# Designing a minibinder for CopG

The target is the CopG protein.

Target sequence: MNRRHFFKSAGALAALSALPTMPALAAPAGPEVQVFKSPTCGCCGAWVEHMRAAGFTVKVTEVDDTTAARKRLGLPDRYGSCHTATVGGYVLEGHVPAAEVKRLLAAKPKAIGLAVPGMPPSAPGMDVPGRKDPYQVLLVDSTGQSTVFANYPK

Starting minibinder sequence: GKEEDKREARRLLKKVQRIFDKNGNKPDEKDLKRIIRLLKKALKHAPKLDKEQVEMLKSDLEIAEEVVERGNLKMANDYLKWVLQFLKNNQ

In silico complex, binder last:
């Protein structure tokens, strides 16, 4: 005879575990990100997915030439990359890590925005296998000068 | 001089653009290697670029070569279209 100590309340758990649990969608992490990219840019699309995985809502506008968007948004060409985006009144140029975008939006510095010039092979969305090349995220001020906002890798 | 550099760069960039156009923006490995050679040559005729910009594009072309050798033609495409666009807009 024995006892038993199995929980008689184990059944309560079974009743709840039959629902569902939809995976919780992450709440959006901030204002909508607007991205301008070429239709055929694969790494730009990978960066969009990096931003979405971090909780951003992202709207994509496909353009033939992202240089026009960058110029219209006031970012000097020397900081240029393969895509240009906006978020919360800031410009994001290139493969900016989502963590730095979140830090930017929390700090709200007086600036044009952030840039990762060119296409560093270790930046999010590039992720070239076997490459860990250092790169910088730059904070670009209204005069077009920049300071280092972050160094990668961390 | 600078006018001859601009004319030569323009000629080389048009040749690269034609290779992309005839291949629906998806050149095969042989054509990607040819694009890399043409863009390296065009970079030598880019008088408006400062030293940092030249080094950035050289690095991009070296990475494009590396990923072509690994069979990642899509990533090579991304790098080479970026280099082409940059050079066209800085003539």
């Amino acid at each position: 005879m024995n006892r038993r100590h199995f929980f008689k309340s184990a059944g309560a758990l079974a009743a709840l575990s039959a629902l569902p649990t939809m995976p919780a969608l992450a709440a959006p992490a901030g204002p909508e990100v607007q991205v301008f990219k070429s239709p055929t840019c694969g790494c730009c699309g990978a960066w969009v997915e990096h931003m979405r995985a971090a909780g951003f809502t992202v709207k994509v506008t496909e353009v033939d030439d992202t240089t026009a968007a960058r110029k219209r948004l006031g970012l000097p060409d020397r900081y240029g990359s393969c895509h240009t985006a906006t978020v919360g009144g800031y410009v994001l140029e290139g493969h900016v890590p989502a963590a730095e975008v979140k830090r930017l939006l929390a700090a709200k510095p007086k600036a044009i925005g952030l840039a990762v010039p060119g296409m560093p092979p270790s930046a999010p969305g590039m992720d070239v296998p076997g490459r860990k090349d250092p790169y910088q995220v730059l904070l670009v001020d209204s005069t077009g000068q920049s300071t280092v906002f972050a160094n990668y890798p961390k | 001089g600078k006018e001859e550099d601009k004319r030569e760069a323009r000629r080389l960039l048009k040749k690269v653009q034609r290779i992309f156009d005839k291949n629906g923006n998806k050149p095969d490995e042989k054509d990607l290697k040819r694009i890399i050679r043409l863009l390296k040559k065009a970079l030598k005729h880019a008088p408006k670029l400062d030293k940092e910009q030249v080094e950035m594009l050289k690095s991009d072309l070296e990475i494009a070569e590396e990923v072509v050798e690994r069979g990642n033609l899509k990533m090579a495409n991304d790098y080479l279209k970026w280099v082409l666009q940059f050079l066209k807009n800085n003539q």

Every structure and binding change described here is a computed prediction rather than an experimental observation.

1. What does Lys88Arg, in the binder's fourth helix, do to the starting design? It is predicted to improve binding. Neither lysine nor arginine keeps a lasting contact with CopG, but two neighbours gain one: binder Gln85 settles against target Asp65, and binder Asn89 hydrogen-bonds to the same aspartate. The benefit therefore seems indirect, perhaps a small change in how this end of the helix sits. The design carrying Arg88 becomes the reference, against which the next mutation is judged.

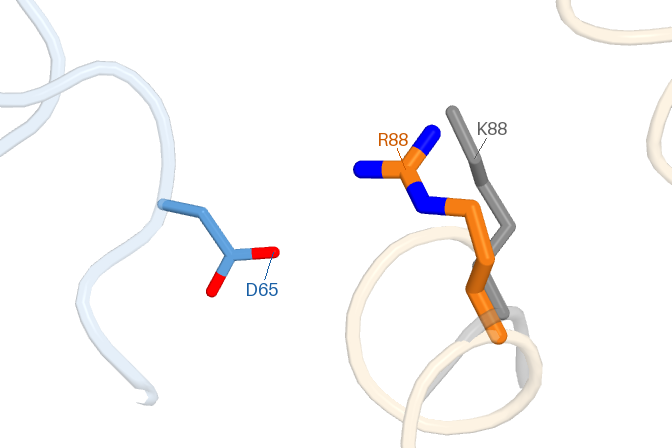
Lys88Arg and target Asp65, with the old side chain in gray, the new one in orange and the target in blue. In every panel, a dashed line is a polar contact in that particular model; the text counts only contacts that most of the models share.

2. How does Trp82Val, in the same helix, compare with the reference? It comes out behind in the prediction. Tryptophan spreads across target Gly80, Ser81, Gly118 and Met119, whereas valine reaches Ser81, Cys82 and Met119 but neither glycine. New contacts form with target Asp77 and Arg78, while binder Asp78 stops resting against target Gly42 and binder Asn89 loses its bond to Asp65. Glycines leave backbone exposed, which a broad ring can probably cover better than a short branched side chain. Trp82 stays.

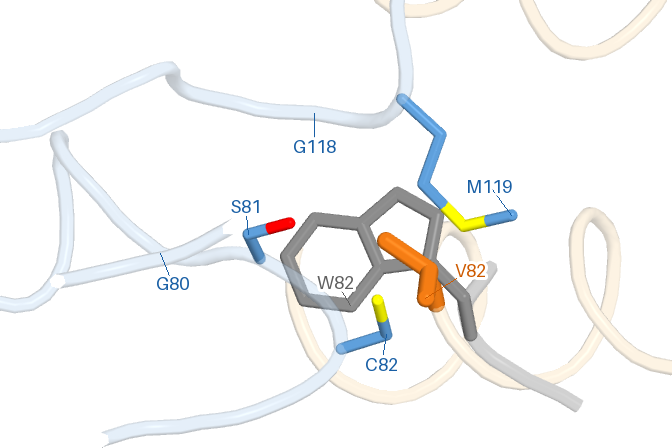
Trp82Val with target Gly80, Ser81, Cys82, Gly118 and Met119.

3. What follows from Gln53Ser, in the binder's third helix? Predicted binding is stronger. Both side chains only graze target Arg78, and the contact changes lie elsewhere. Binder Asp60 now lies against target Met119 and hydrogen-bonds to its backbone, and binder Trp82 adds target Cys82, although binder Asp78 loses its packing against target Gly42. A shorter side chain may let the helix settle closer to the Met119 loop. The reference now carries both Arg88 and Ser53.

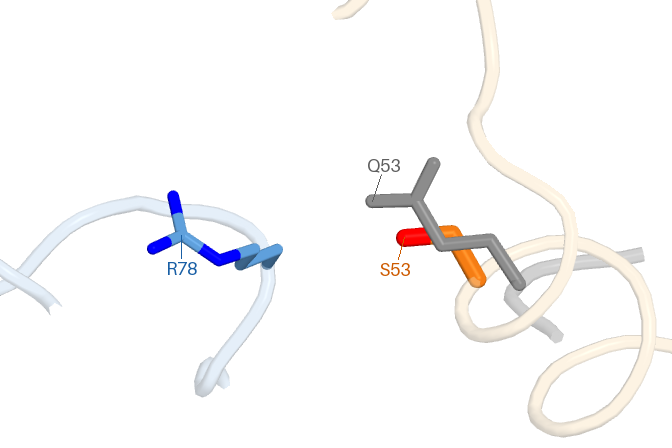
Gln53Ser beside target Arg78.

4. What happens with Asp60Asn, further along the third helix? Predicted binding is essentially unchanged. Asparagine keeps the hydrogen bond to the backbone of target Met119, though it no longer packs against that residue. Binder Met56, Asp78 and Trp82 also lose contact with target Pro117, Cys41 and Cys82, respectively. An amide can serve as a backbone partner much as a carboxylate can, so the negative charge appears dispensable. The reference keeps Asp60.

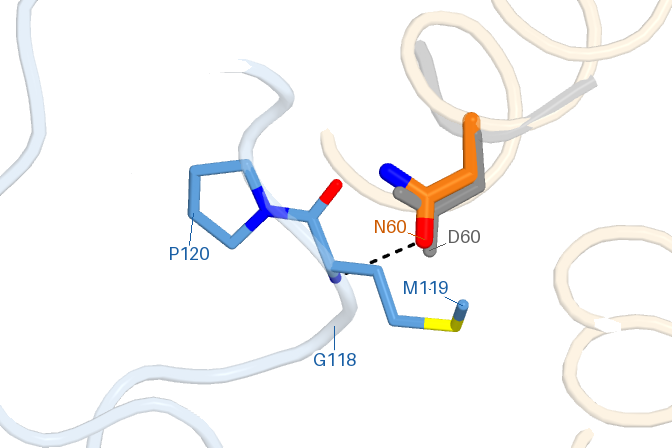
Asp60Asn with target Gly118, Met119 and Pro120.

5. How does Lys81Arg fare in the fourth helix? It ranks level with the reference. Lysine hydrogen-bonds to target Thr40, and arginine keeps that bond while adding one to Ser38. Arginine's branched tip can engage several partners, but such surface bonds compete with water, which may be why the addition brings no predicted gain. Lys81 is retained.

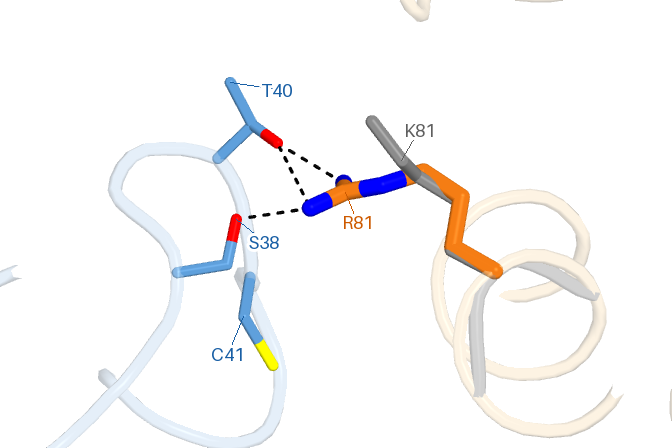
Lys81Arg with target Ser38, Thr40 and Cys41.

6. What is the effect of Ile63Asp, in the third helix? It is predicted to impair binding severely. Isoleucine rests against target Pro121, a nonpolar contact. With aspartate, the complex cannot be placed reliably, so its new contacts are unknown. A likely explanation is that a carboxylate would have to give up water beside a proline ring that offers no polar partner in return. The reference keeps Ile63.

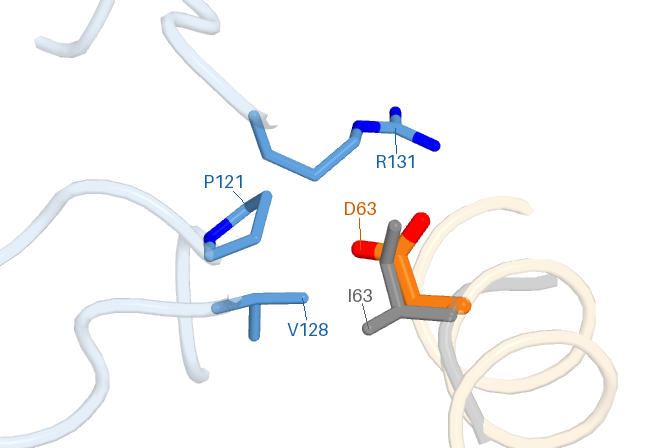
Ile63Asp, laid onto the earlier design's pose, with target Pro121, Val128 and Arg131.

7. Where does Phe86Gln, in the fourth helix, leave the design? It ranks lower than the reference. Phenylalanine lies against target Arg78, while glutamine finds no consistent partner. Binder Met56 also loses target Gly118, and binder Asp60 loses both its packing and its hydrogen bond with Met119, despite gains at target Arg131 and Gly42. Aromatic rings pair well with arginine's flat, charged end, and losing that support may loosen the wider fit. Phe86 stays.

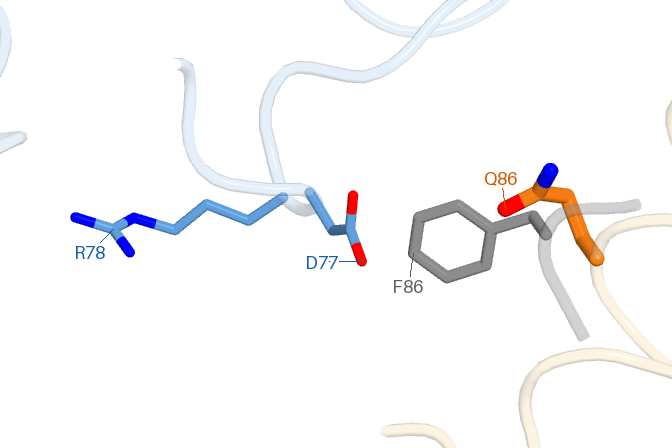
Phe86Gln with target Asp77 and Arg78.

8. What does Val67Ile do in the third helix? The variant is predicted to bind much worse. Valine just brushes target Val128, whereas isoleucine makes fuller contact with it, and binder Asp60 stops packing against target Met119. The extra carbon might wedge the partners apart, but these contacts do not explain so large a drop. More nonpolar contact is not automatically an advantage, and Val67 is kept.

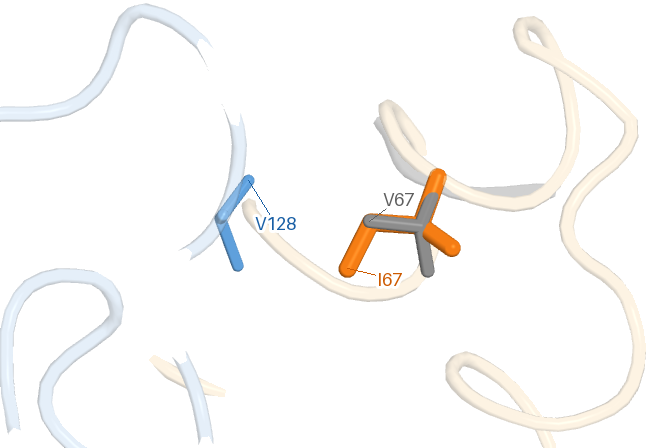
Val67Ile beside target Val128.

9. How does the design respond to Tyr79Lys, in the fourth helix? Predicted binding is far weaker. Tyrosine nestles against target Met119 and Met126 and hydrogen-bonds to the backbone of Met119. The lysine variant has no trustworthy modelled arrangement from which to read contacts. A flexible, charged side chain is presumably a poor substitute for a rigid ring among methionines. Tyr79 remains in the reference.

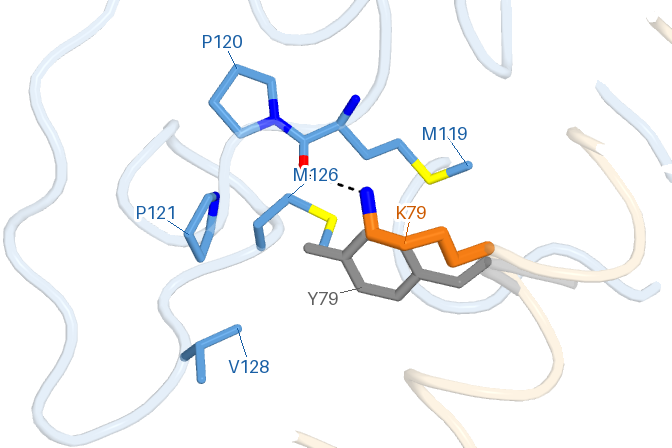
Tyr79Lys with target Met119, Pro120, Pro121, Met126 and Val128.

10. What comes of Asp50Leu, in a binder loop just before the third helix? The prediction hardly moves. Aspartate is only marginally in touch with target Arg78, while leucine leans against it. That added contact may simply offset the loss of a negative charge near the arginine, or this edge of the site may matter little. Asp50 stays.

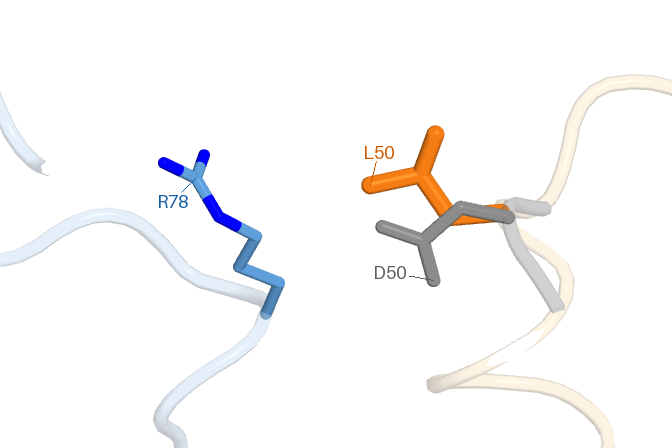
Asp50Leu beside target Arg78.

11. Back in the fourth helix, what does Tyr79Ile do? It comes out far behind in the prediction. Isoleucine still touches target Met119 and Met126, but its side chain cannot make tyrosine's hydrogen bond to the Met119 backbone. Binder Asp60 also loses its packing there. Nonpolar contact alone seems insufficient, though this mutation removes ring and hydroxyl together and cannot separate their roles. Tyr79 is kept.

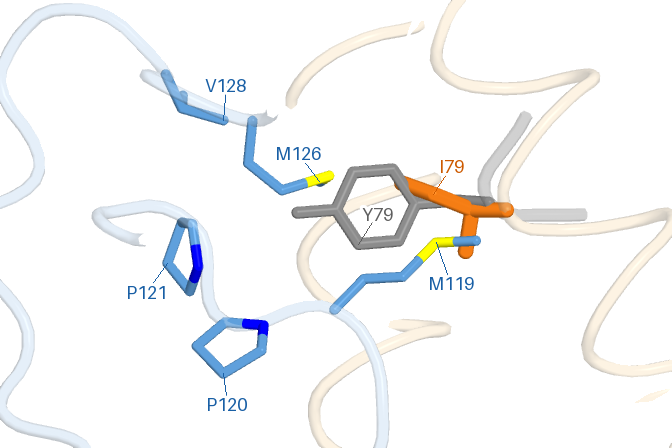
Tyr79Ile with target Met119, Pro120, Pro121, Met126 and Val128.

12. What is the result of Glu69Lys, in the third helix? The variant and the reference are about even in the prediction. Neither side chain holds a persistent contact with CopG. Even a charge reversal is tolerated, probably because this position lies outside the interface. The reference keeps Glu69.

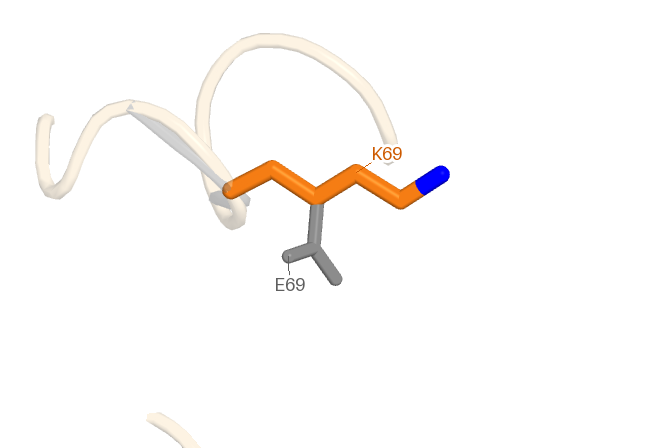
Glu69Lys, with no target residue near enough to be drawn.

13. How does Ser53Thr, also in the third helix, compare? Predicted binding stays much as it was. Threonine, like serine, only skims target Arg78. Binder Asp60 gains contact with target Gly118, and binder Phe86 with target Asp77, to no clear effect. With both short side chains ranking alike, the earlier gain over glutamine may reflect reduced length. Ser53 is retained.

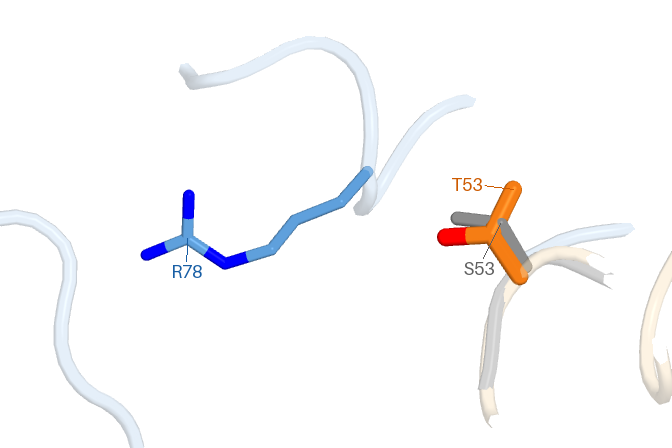
Ser53Thr beside target Arg78.

14. What happens with Asn89Asp, at the end of the fourth helix? The variant ranks far lower. Asparagine hydrogen-bonds to target Asp65 and Thr67. Aspartate keeps the bond and packing with Thr67 and forms a salt bridge with target Arg70, but it loses the Asp65 bond and presses close to the like-charged target Asp77. Binder Gln85 gains a bond to Thr67, while binder Asp60 lets go of target Met119 and binder Met75 of target Met126. Repulsion and the loss of a hydrogen-bond donor probably outweigh the salt bridge. Asn89 stays.

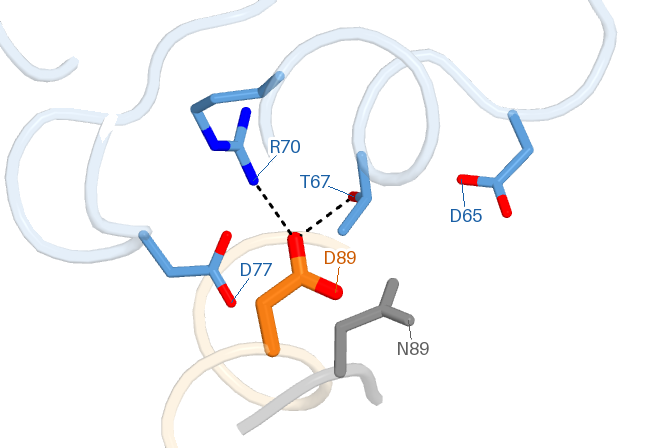
Asn89Asp with target Asp65, Thr67, Arg70 and Asp77.

15. What does Tyr79Phe do in the fourth helix? It is predicted to impair binding greatly. Phenylalanine keeps contact with target Met119 and Met126 and adds Val128, but lacks the hydroxyl that bonds to the Met119 backbone. Binder Asp60 and Met75 lose their packing against target Met119 and Met126, respectively, and binder Gln85 loses its bond to the backbone of target Thr66. Since only the hydroxyl is removed, this trial points to that group as an anchor. Lysine and isoleucine lack it too, and Tyr79 is kept.

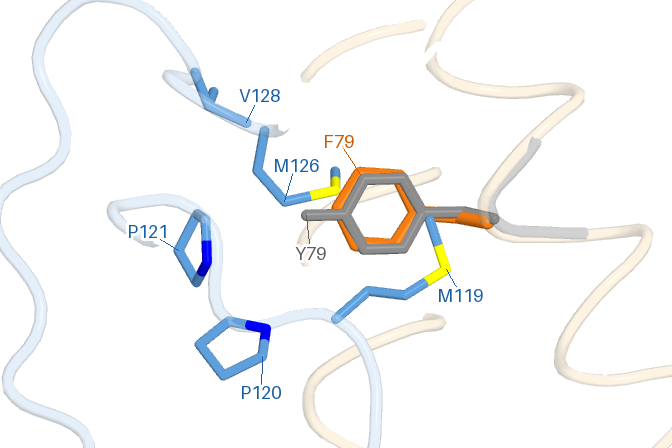
Tyr79Phe with target Met119, Pro120, Pro121, Met126 and Val128.

16. How does Phe86Tyr, in the same helix, turn out? It makes no clear difference to predicted binding. Tyrosine lies against target Arg78 just as phenylalanine does. Together with the glutamine result, this suggests that the ring matters here and a hydroxyl is optional. The reference keeps Phe86.

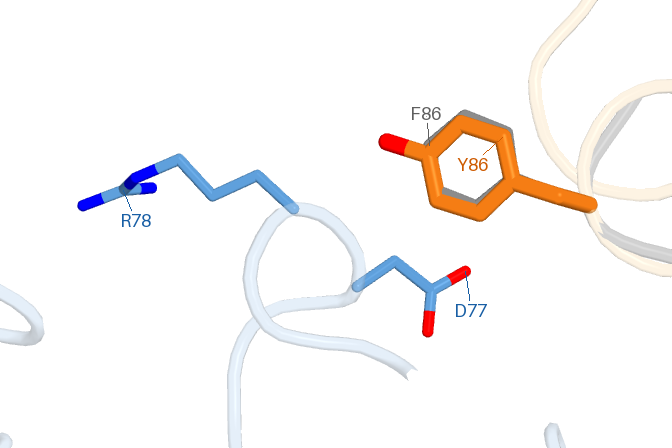
Phe86Tyr with target Asp77 and Arg78.

The best design overall carries Lys88Arg and Gln53Ser. It is predicted to bind far better than the starting design, and its interface is modelled with confidence.

Final sequence: GKEEDKREARRLLKKVQRIFDKNGNKPDEKDLKRIIRLLKKALKHAPKLDKESVEMLKSDLEIAEEVVERGNLKMANDYLKWVLQFLRNNQ

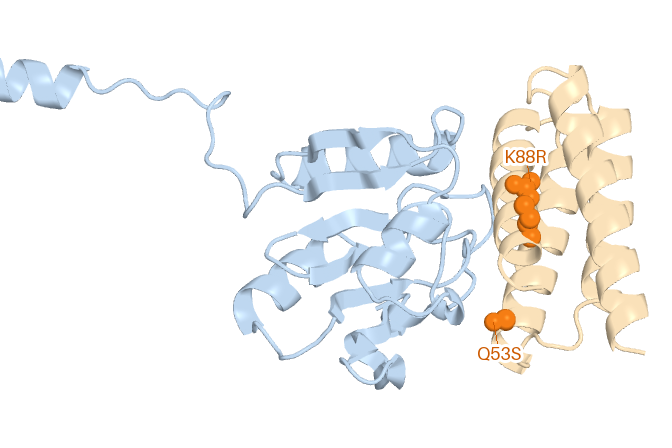
The final complex, with CopG in pale blue, the binder in pale orange and the side chains that differ from the start as orange spheres.

The predictions favor a binder whose third and fourth helices fit closely around CopG's Met119 loop. On the binder, position 79 needs tyrosine, with its ring against target Met119 and Met126 and its hydroxyl bonded to the backbone. Position 82 suits a broad tryptophan over target Gly80 and Gly118, position 63 a nonpolar isoleucine against Pro121, and position 86 an aromatic ring against Arg78. Position 89 prefers neutral asparagine for bonding to target Asp65 and Thr67. Position 60 accepts aspartate or asparagine, and position 81 lysine or arginine. Serine or threonine at 53 and arginine at 88 are favored, apparently for indirect reasons, while 50 and 69 tolerate the changes tried.

Other modelled contacts were never tested by mutation, including binder Glu66's salt bridge with target Arg131, binder Arg70's bond to the backbone of target Pro129, and binder Asp78's bonds to the backbone of target Gly42 and Cys43. The predictions advise against a negative charge at binder position 63 or 89, enlarging Val67 to isoleucine, giving up the rings at 82 and 86, or removing the hydroxyl of Tyr79.